Reading mutations in a minibinder against a bacterial protease

A charged protein surface is already comfortable in water, so a binder must repay the cost of displacing that water with well-placed salt bridges, hydrogen bonds and packing. The target here, a bacterial protease, poses this problem at a site where glutamates, aspartates and arginine lie among small nonpolar side chains.

The target sequence, which may be one domain of the protein: MSNPREALFIVSDLGVERDELLVPTERLAAAGIGVTVASPSGGKIQTYLNDTDRDVVERADAALDNLTLADFDVLVIPGGTLNVDQLRCNRHAVEAVKAFVAASKPIASMCHGPWVLVEANVLPGKTLTSYHTVRTDLINAGGDWIDEPVVVSSTNGWTLITSRQPTDLDAFTAAIIDHLGH

The starting binder, 71 residues long: SDDDSPEAKLKDALLEFLRRLMNPENAKDPEEAAFIAKLREKYAKDPEFRSAMRKLMRKLKKARKKRRRRQ

A model of the two together, with the target as the first chain:
Amino acid sequence: MSNPREALFIVSDLGVERDELLVPTERLAAAGIGVTVASPSGGKIQTYLNDTDRDVVERADAALDNLTLADFDVLVIPGGTLNVDQLRCNRHAVEAVKAFVAASKPIASMCHGPWVLVEANVLPGKTLTSYHTVRTDLINAGGDWIDEPVVVSSTNGWTLITSRQPTDLDAFTAAIIDHLGH
Amino acid sequence: SDDDSPEAKLKDALLEFLRRLMNPENAKDPEEAAFIAKLREKYAKDPEFRSAMRKLMRKLKKARKKRRRRQ
Repeated sequence: MSNPREALFIVSDLGVERDELLVPTERLAAAGIGVTVASPSGGKIQTYLNDTDRDVVERADAALDNLTLADFDVLVIPGGTLNVDQLRCNRHAVEAVKAFVAASKPIASMCHGPWVLVEANVLPGKTLTSYHTVRTDLINAGGDWIDEPVVVSSTNGWTLITSRQPTDLDAFTAAIIDHLGH
Repeated sequence: SDDDSPEAKLKDALLEFLRRLMNPENAKDPEEAAFIAKLREKYAKDPEFRSAMRKLMRKLKKARKKRRRRQ
């Protein structure tokens, strides 16, 4: 009876924090939400643990330059310093953020993931959190940063869900699932 | 109608099984739980299998949505 929902995850080919990709993709799928993972190559994704150690290799479902954004109900941007440092320079990733904001569709991001939102210039008037090391960047981009496990901000006609680090994953995924009515 | 066809019923049953694969606590009985546990071992270590399962679930959900719109 519920509307089937579809989540789009965007990441680089290298550097995503393992659990920030694998945990939300699994939990959203278990809640009945469709999951698509997109990366620049559409192929292999090298995950990292704690920004230092390579870990499992994941597989993307699509290439960033070959998406139908209208098919998706939430945009999810996991962290990992190297992952987001590269992703924020990808024009398709930045355009996905802008398209979701323009469509009043929710965006969820954690850790360093909000750096993509800085590039899209969508943070003025938003309350959010992140990994603590990017706080000043987000404030300088017009965000109101607070230190909480999860922050939900619906100002400016669109919803932003943010968290800080892997220990917040339970709160993060629960907030996404709750917002989608699952 | 399309929704009553043997093919549609099989696709819906497959979608429901894949949902239980993703949430194993919902397994129908202990035999299915054991089968799901073996598939989850492959799911955990094989990224190509994970991606294939995500794509299949999305395709099945879209097809069911289209069939139900026609009614």

All structures and outcomes here are predictions, with no laboratory measurements behind them.

The binder meets the target mainly through helix 3, while helices 1 and 2 reach the target helix bearing Glu26, Ala29 and Ala30. Mutations are always in the binder, and each mutant is compared with its parent, the best design so far.

1. What happens when K55Y/R58I replaces two positive side chains on helix 3 with uncharged ones? The predicted effect is strongly negative. In the parent, Lys55 rests against target Asp61, and Arg58 forms a salt bridge with target Asp71. The mutant cannot be placed reliably on the target. Losing charge beside these acids may contribute, as may the new shapes, but the two mutations cannot be judged separately.

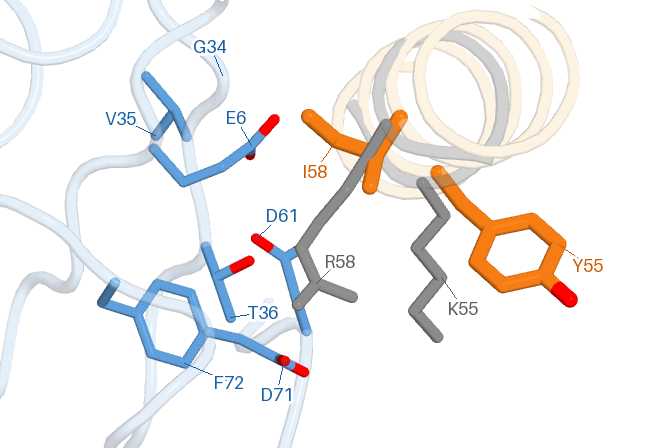
K55Y/R58I is laid onto the parent's pose near target Asp61, Asp71 and Phe72, with old side chains gray, new ones orange and target residues blue. Each close-up shows one of several predicted models, with close polar atoms joined by dashes; the text follows the consensus of the predictions, so the two can differ.

2. How does N23H/K55E fare? It underperforms badly in silico. The parent's Asn23, in the loop after helix 1, touches target Ala30, and Lys55 lies on target Asp61. No dependable pose emerges, so the explanation is an inference: Glu55 would set one acid beside another, and the histidine might fit less well.

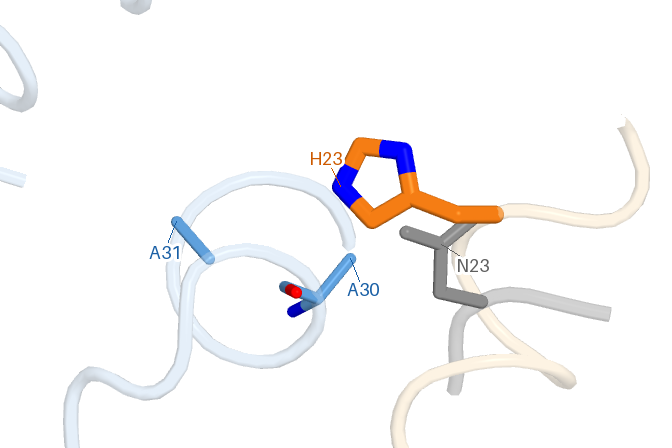
N23H is shown beside target Ala30 and Ala31.

3. What does S51K/R54E do in the middle of the interface? It is expected to reduce affinity sharply. Ser51 hydrogen-bonds to target Asp61 and the backbone of target Ala60. Arg54 bridges target Glu58 and Asp61, leans on target Val35 and bonds to the backbone of target Arg59. The mutant's placement is uncertain, but a glutamate at 54 would probably repel the very acids that arginine pairs with.

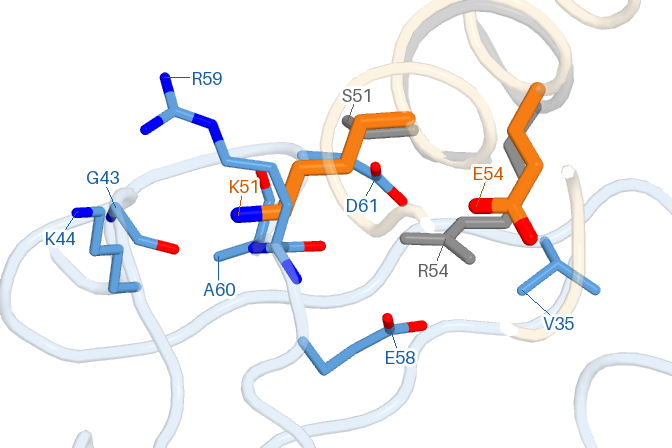
S51K/R54E is laid onto the parent's pose near target Val35, Glu58, Arg59, Ala60 and Asp61.

4. Does Y43W/K61R, which keeps each residue in its chemical family, make a difference? It outperforms the parent by a wide margin in silico. On helix 2, Tyr43 has no lasting target contact, whereas Trp43 hydrogen-bonds to target Glu26. On helix 3, Arg61 keeps the lysine's salt bridge to target Glu6 but gives up its bonds to the backbone of target Arg5 and Gly32. The indole's reach or the arginine's broader charged group could explain the gain. This mutant becomes the parent.

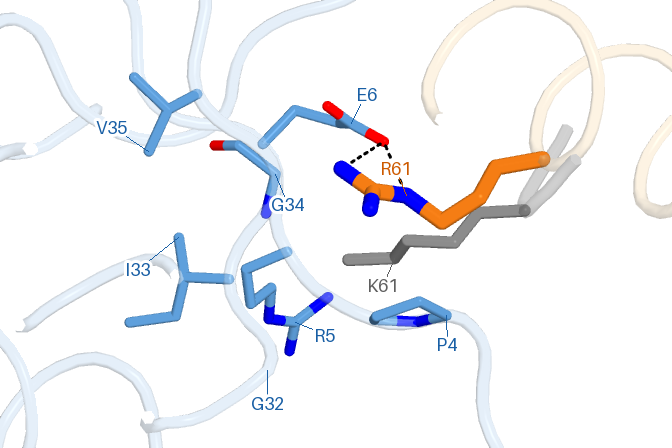
K61R is shown with target Pro4, Arg5, Glu6 and Gly32.

5. How does helix 3 respond to R58P/R68A? The predicted effect is large and negative. The parent's Arg58 pairs with target Asp71 and lies against target Phe72, while Arg68 only grazes target Met1 and Asn3. The mutant has no trustworthy pose. Proline is the likelier cause, since it lacks the backbone NH that a helix uses for hydrogen bonding.

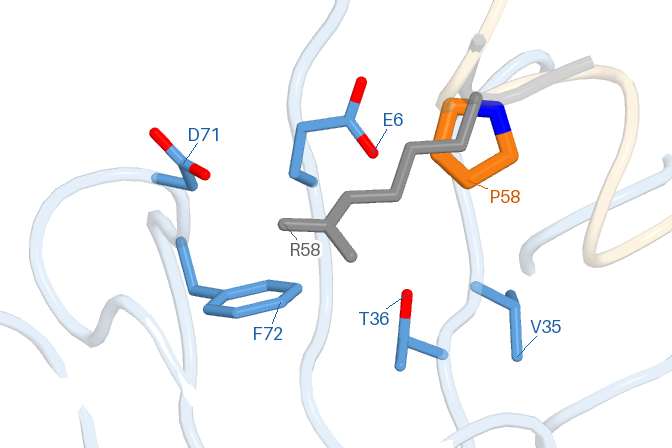
R58P is shown near target Glu6, Asp71 and Phe72.

6. What follows when R61S/K62R moves an arginine one place along helix 3? The mutant underperforms in silico. Ser61 loses the salt bridge to target Glu6 and merely brushes target Pro4. Arg62 takes over that acid, but abandons target Asp71, the partner of Lys62. Ser51 also loses its bond to the target backbone. One arginine apparently cannot do the work of both original residues, even with new contacts forming elsewhere.

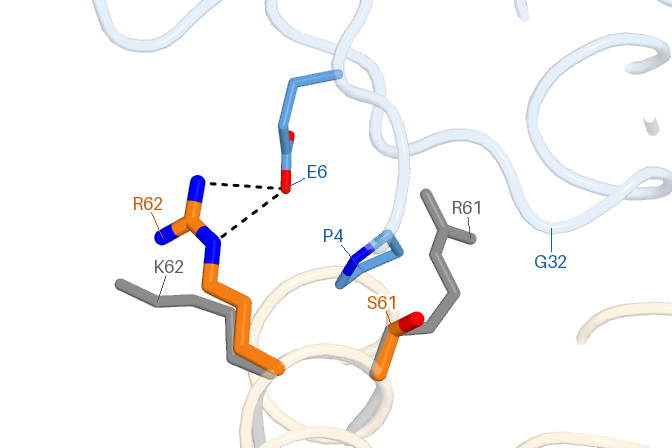
R61S/K62R is shown near target Pro4, Glu6 and Gly32, with the parent laid onto the mutant's pose.

7. What about R40A/E48R? This pair is expected to reduce affinity greatly. It removes the salt bridges from Arg40 on helix 2 to target Glu26 and from Glu48 on helix 3 to target Arg59. No reliable complex is modelled, but Arg48 would presumably face a like charge. Even a largely acidic site has to be matched locally.

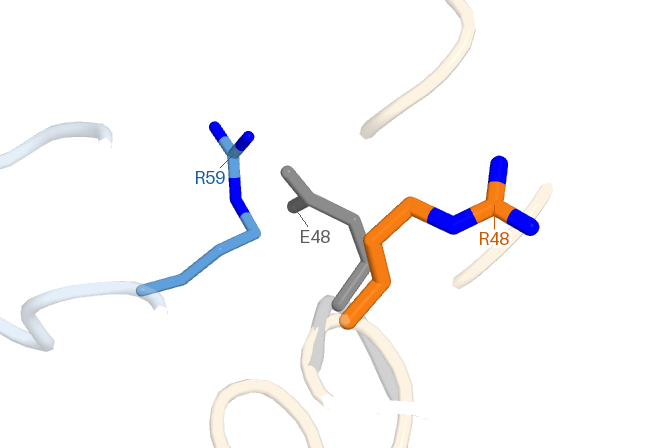
E48R is shown with target Arg59.

8. How do the short polar side chains of R40N/K65S compare with the long charged originals? They underperform heavily in silico. In the parent, Arg40 reaches target Glu26, and Lys65, late in helix 3, touches target Asn3. The replacements may be too short for these contacts, though the pose is too uncertain to tell. Losing Arg40 is common to this mutant and the previous one, which suggests that it matters.

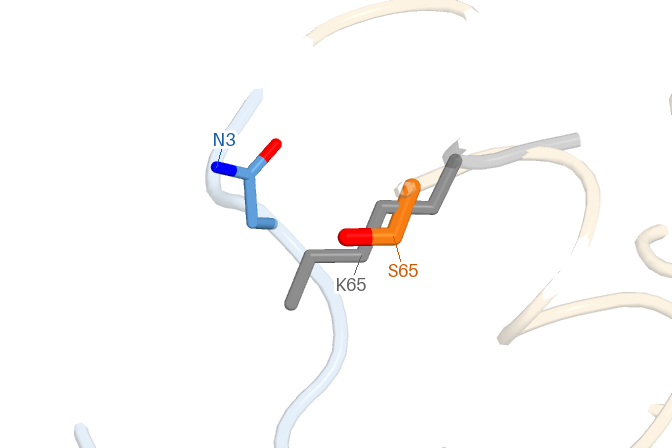
K65S is shown with target Asn3.

9. What do the rings of E48W/R61H bring? Their predicted effect is strongly negative. Trp48 still lies against target Arg59 but cannot form the glutamate's salt bridge, and His61 settles on target Pro4 instead of pairing with target Glu6. Helix 1 picks up some contacts, while Ser51 loses its bond to the target backbone. Packing seems a poor substitute for charge pairing at one or both positions.

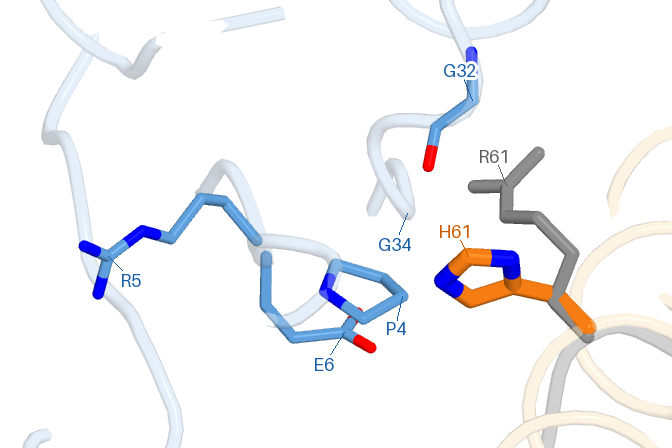
R61H is shown near target Pro4, Arg5 and Glu6, with the parent laid onto the mutant's pose.

10. And R58F/K66E, further along the same helix? It is expected to enhance affinity. Phe58 gives up the arginine's salt bridge and nestles against target Glu6, Asp71 and Phe72. Position 66 makes no steady contact before or after, but neighbouring Lys65 gains a salt bridge to target Glu6. Charge at 58 thus appears dispensable, and a flat ring may suit this spot better than isoleucine or proline, though each comes with a second mutation. Both changes are carried forward.

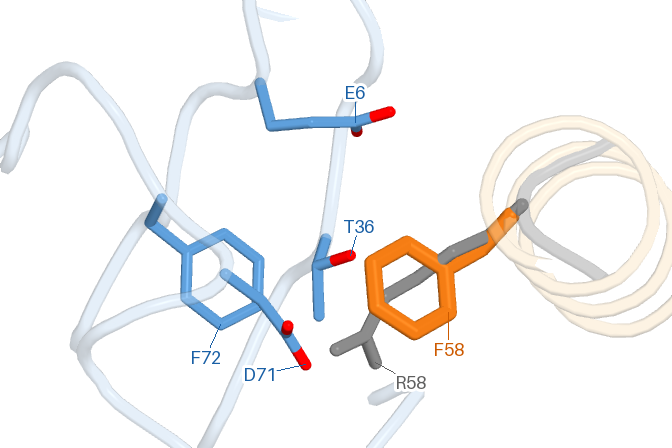
R58F is shown among target Glu6, Thr36, Asp71 and Phe72.

11. Where does R50H/S51N leave the design? It underperforms the parent severely in silico. Arg50, early in helix 3, normally pairs with target Glu58, and Ser51 bonds to target Ala60 and Asp61. With no credible pose to inspect, one can only infer that the shorter, mostly neutral histidine loses the salt bridge, and that asparagine may upset the serine's bonds.

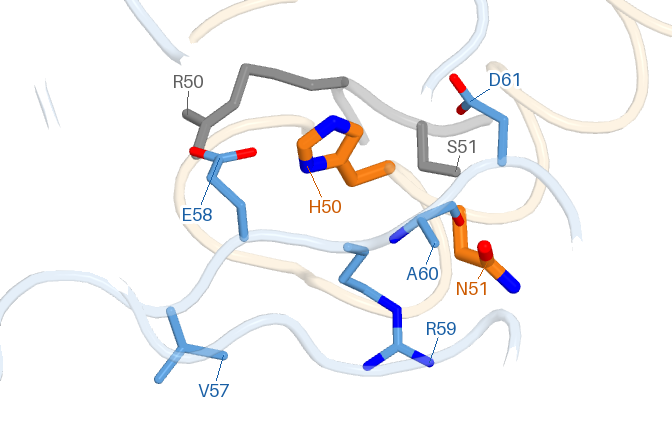
R50H/S51N is shown along the target stretch from Val57 to Asp61.

12. What is the effect of R50Y/K65R? A steep drop in affinity is predicted. Tyr50 cannot keep the salt bridge to target Glu58, whereas Arg65 retains the charge that Lys65 offers target Glu6. The mutant's position is unresolved, but chemistry points toward the change at 50.

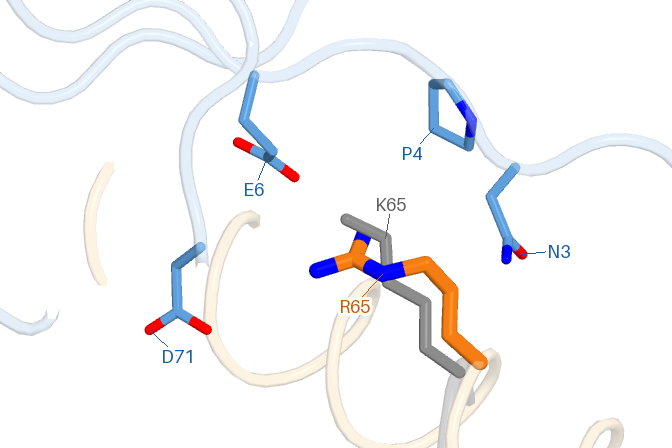
K65R is laid onto the parent's pose near target Asn3, Pro4, Glu6 and Asp71.

13. Does trading lysines for arginines in K55R/K65R matter? The predicted effect is neutral, and the parent stays. Arg55 still rests on target Asp61, although it comes near the like charge of target Arg59. Arg65 keeps both the contact with target Asn3 and the bridge to target Glu6. Its tolerance here strengthens the case against Tyr50 in the previous mutant.

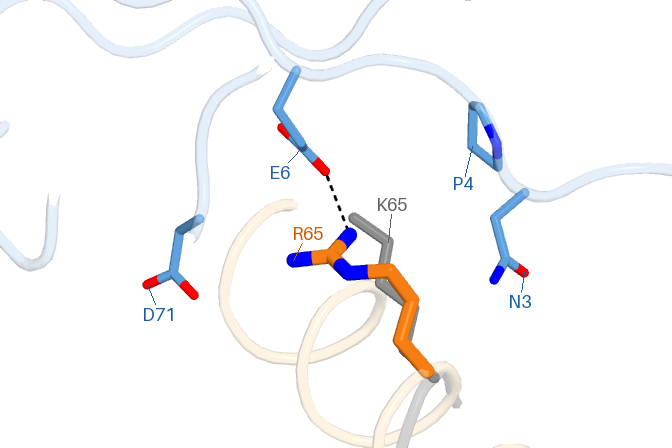
K65R is shown with target Asn3, Pro4, Glu6 and Asp71.

14. How does W43E/K62Y compare? It underperforms by a wide margin in silico. Glu43 loses the tryptophan's hydrogen bond to target Glu26 and may be repelled by that acid. Tyr62 only skims target Asp71, where lysine forms a salt bridge, and Lys65 loses its bridge to target Glu6. The damage plausibly comes from both ends of the interface.

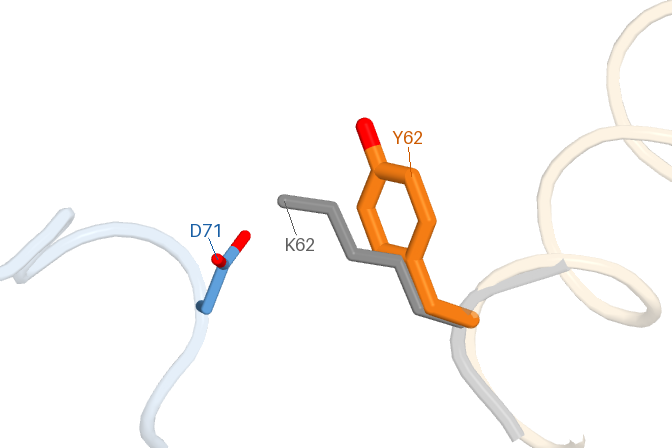
K62Y is shown beside target Asp71.

15. What happens when S51R/M53Y adds bulk to helix 3? Predicted affinity is about unchanged, so the parent is kept. Arg51 preserves the bond to the backbone of target Ala60, but loses the one to target Asp61 and sits near the positive target Arg59. Position 53 has no steady target contact in either form. Elsewhere, Arg61 gains bonds to the target backbone, while Trp43 loses its bond to target Glu26 and Phe58 its contact with target Glu6. Gains and losses may simply cancel.

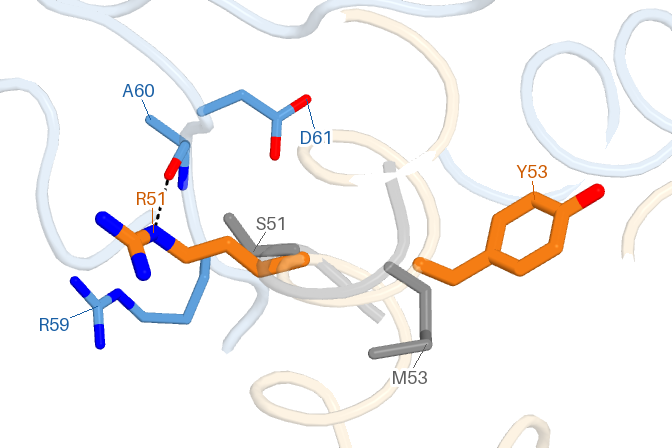
S51R/M53Y is shown with target Arg59, Ala60 and Asp61.

16. What comes of R19H/R50N? Its predicted effect is negative. Position 19 on helix 1 makes only glancing contacts, with target Pro4 before and target Ala29, Ala30 and Gly32 after. Asn50 loses the bridge to target Glu58, and both Arg40 and Trp43 lose their bonds to target Glu26. The result again suggests a need for Arg50, though His19 may share responsibility.

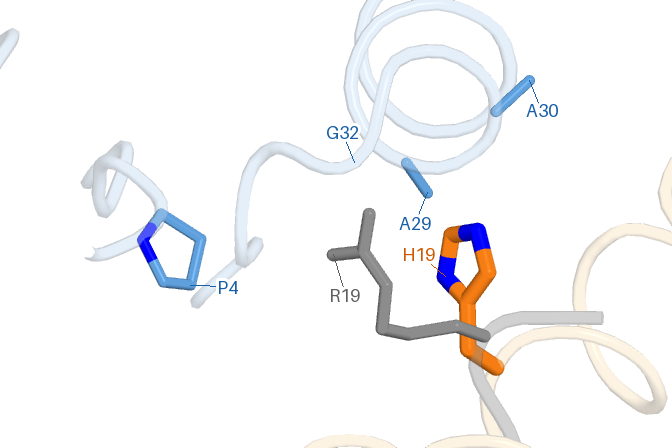
R19H is shown near target Pro4, Ala29, Ala30 and Gly32.

17. How does F35L/M53V, with smaller nonpolar residues on helices 2 and 3, perform? It outperforms the parent in silico, and both mutations are kept. Neither position touches the target steadily before or after, so the contacts do not explain the gain. Altered packing within the binder is one possibility.

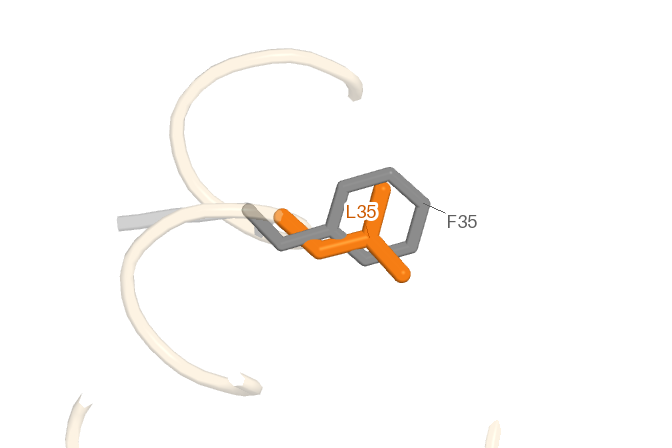
F35L is shown with no target residue close enough to draw.

The best design overall carries F35L/Y43W/M53V/R58F/K61R/K66E. It far outperforms the start in silico, and its interface is modelled with confidence.

Its sequence: SDDDSPEAKLKDALLEFLRRLMNPENAKDPEEAALIAKLREKWAKDPEFRSAVRKLMFKLRKARKERRRRQ

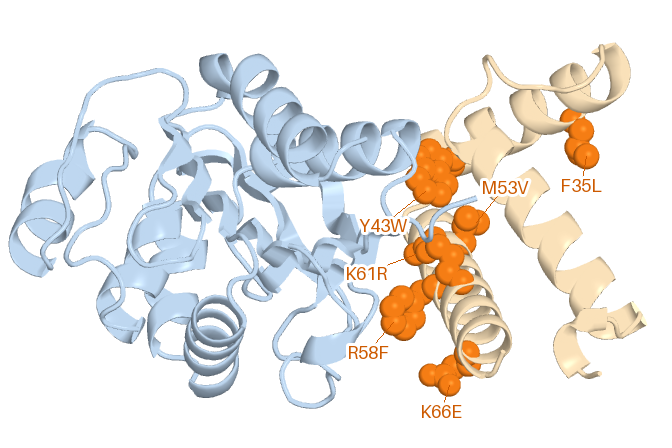
The whole complex is shown with the target pale blue, the binder pale orange and the side chains that differ from the start as orange spheres.

For this target, the predictions favor a helix whose charges answer the surface residue by residue. At the centre, binder Arg50 and Arg54 engage target Glu58, with Arg54 also reaching target Asp61, while binder Glu48 pairs with target Arg59. Position 51 suits a side chain that can bond to the backbone of target Ala60, as serine and arginine do, and 55 accepts lysine or arginine. Further along, long positive side chains at 61, 62 and 65 meet target Glu6 and Asp71, and an aromatic ring at 58 lies against target Phe72. On helix 2, Arg40 and Trp43 hold target Glu26, and the smaller Leu35 and Val53 are favored together without steady target contact.

The predictions argue against acids at binder positions 43, 54 and 55, proline within helix 3, and giving up the charge pairs at 40, 48, 50, 61 and 62. Because every mutant changes two residues, these preferences are firmest where several mutants agree, as they do for Arg50.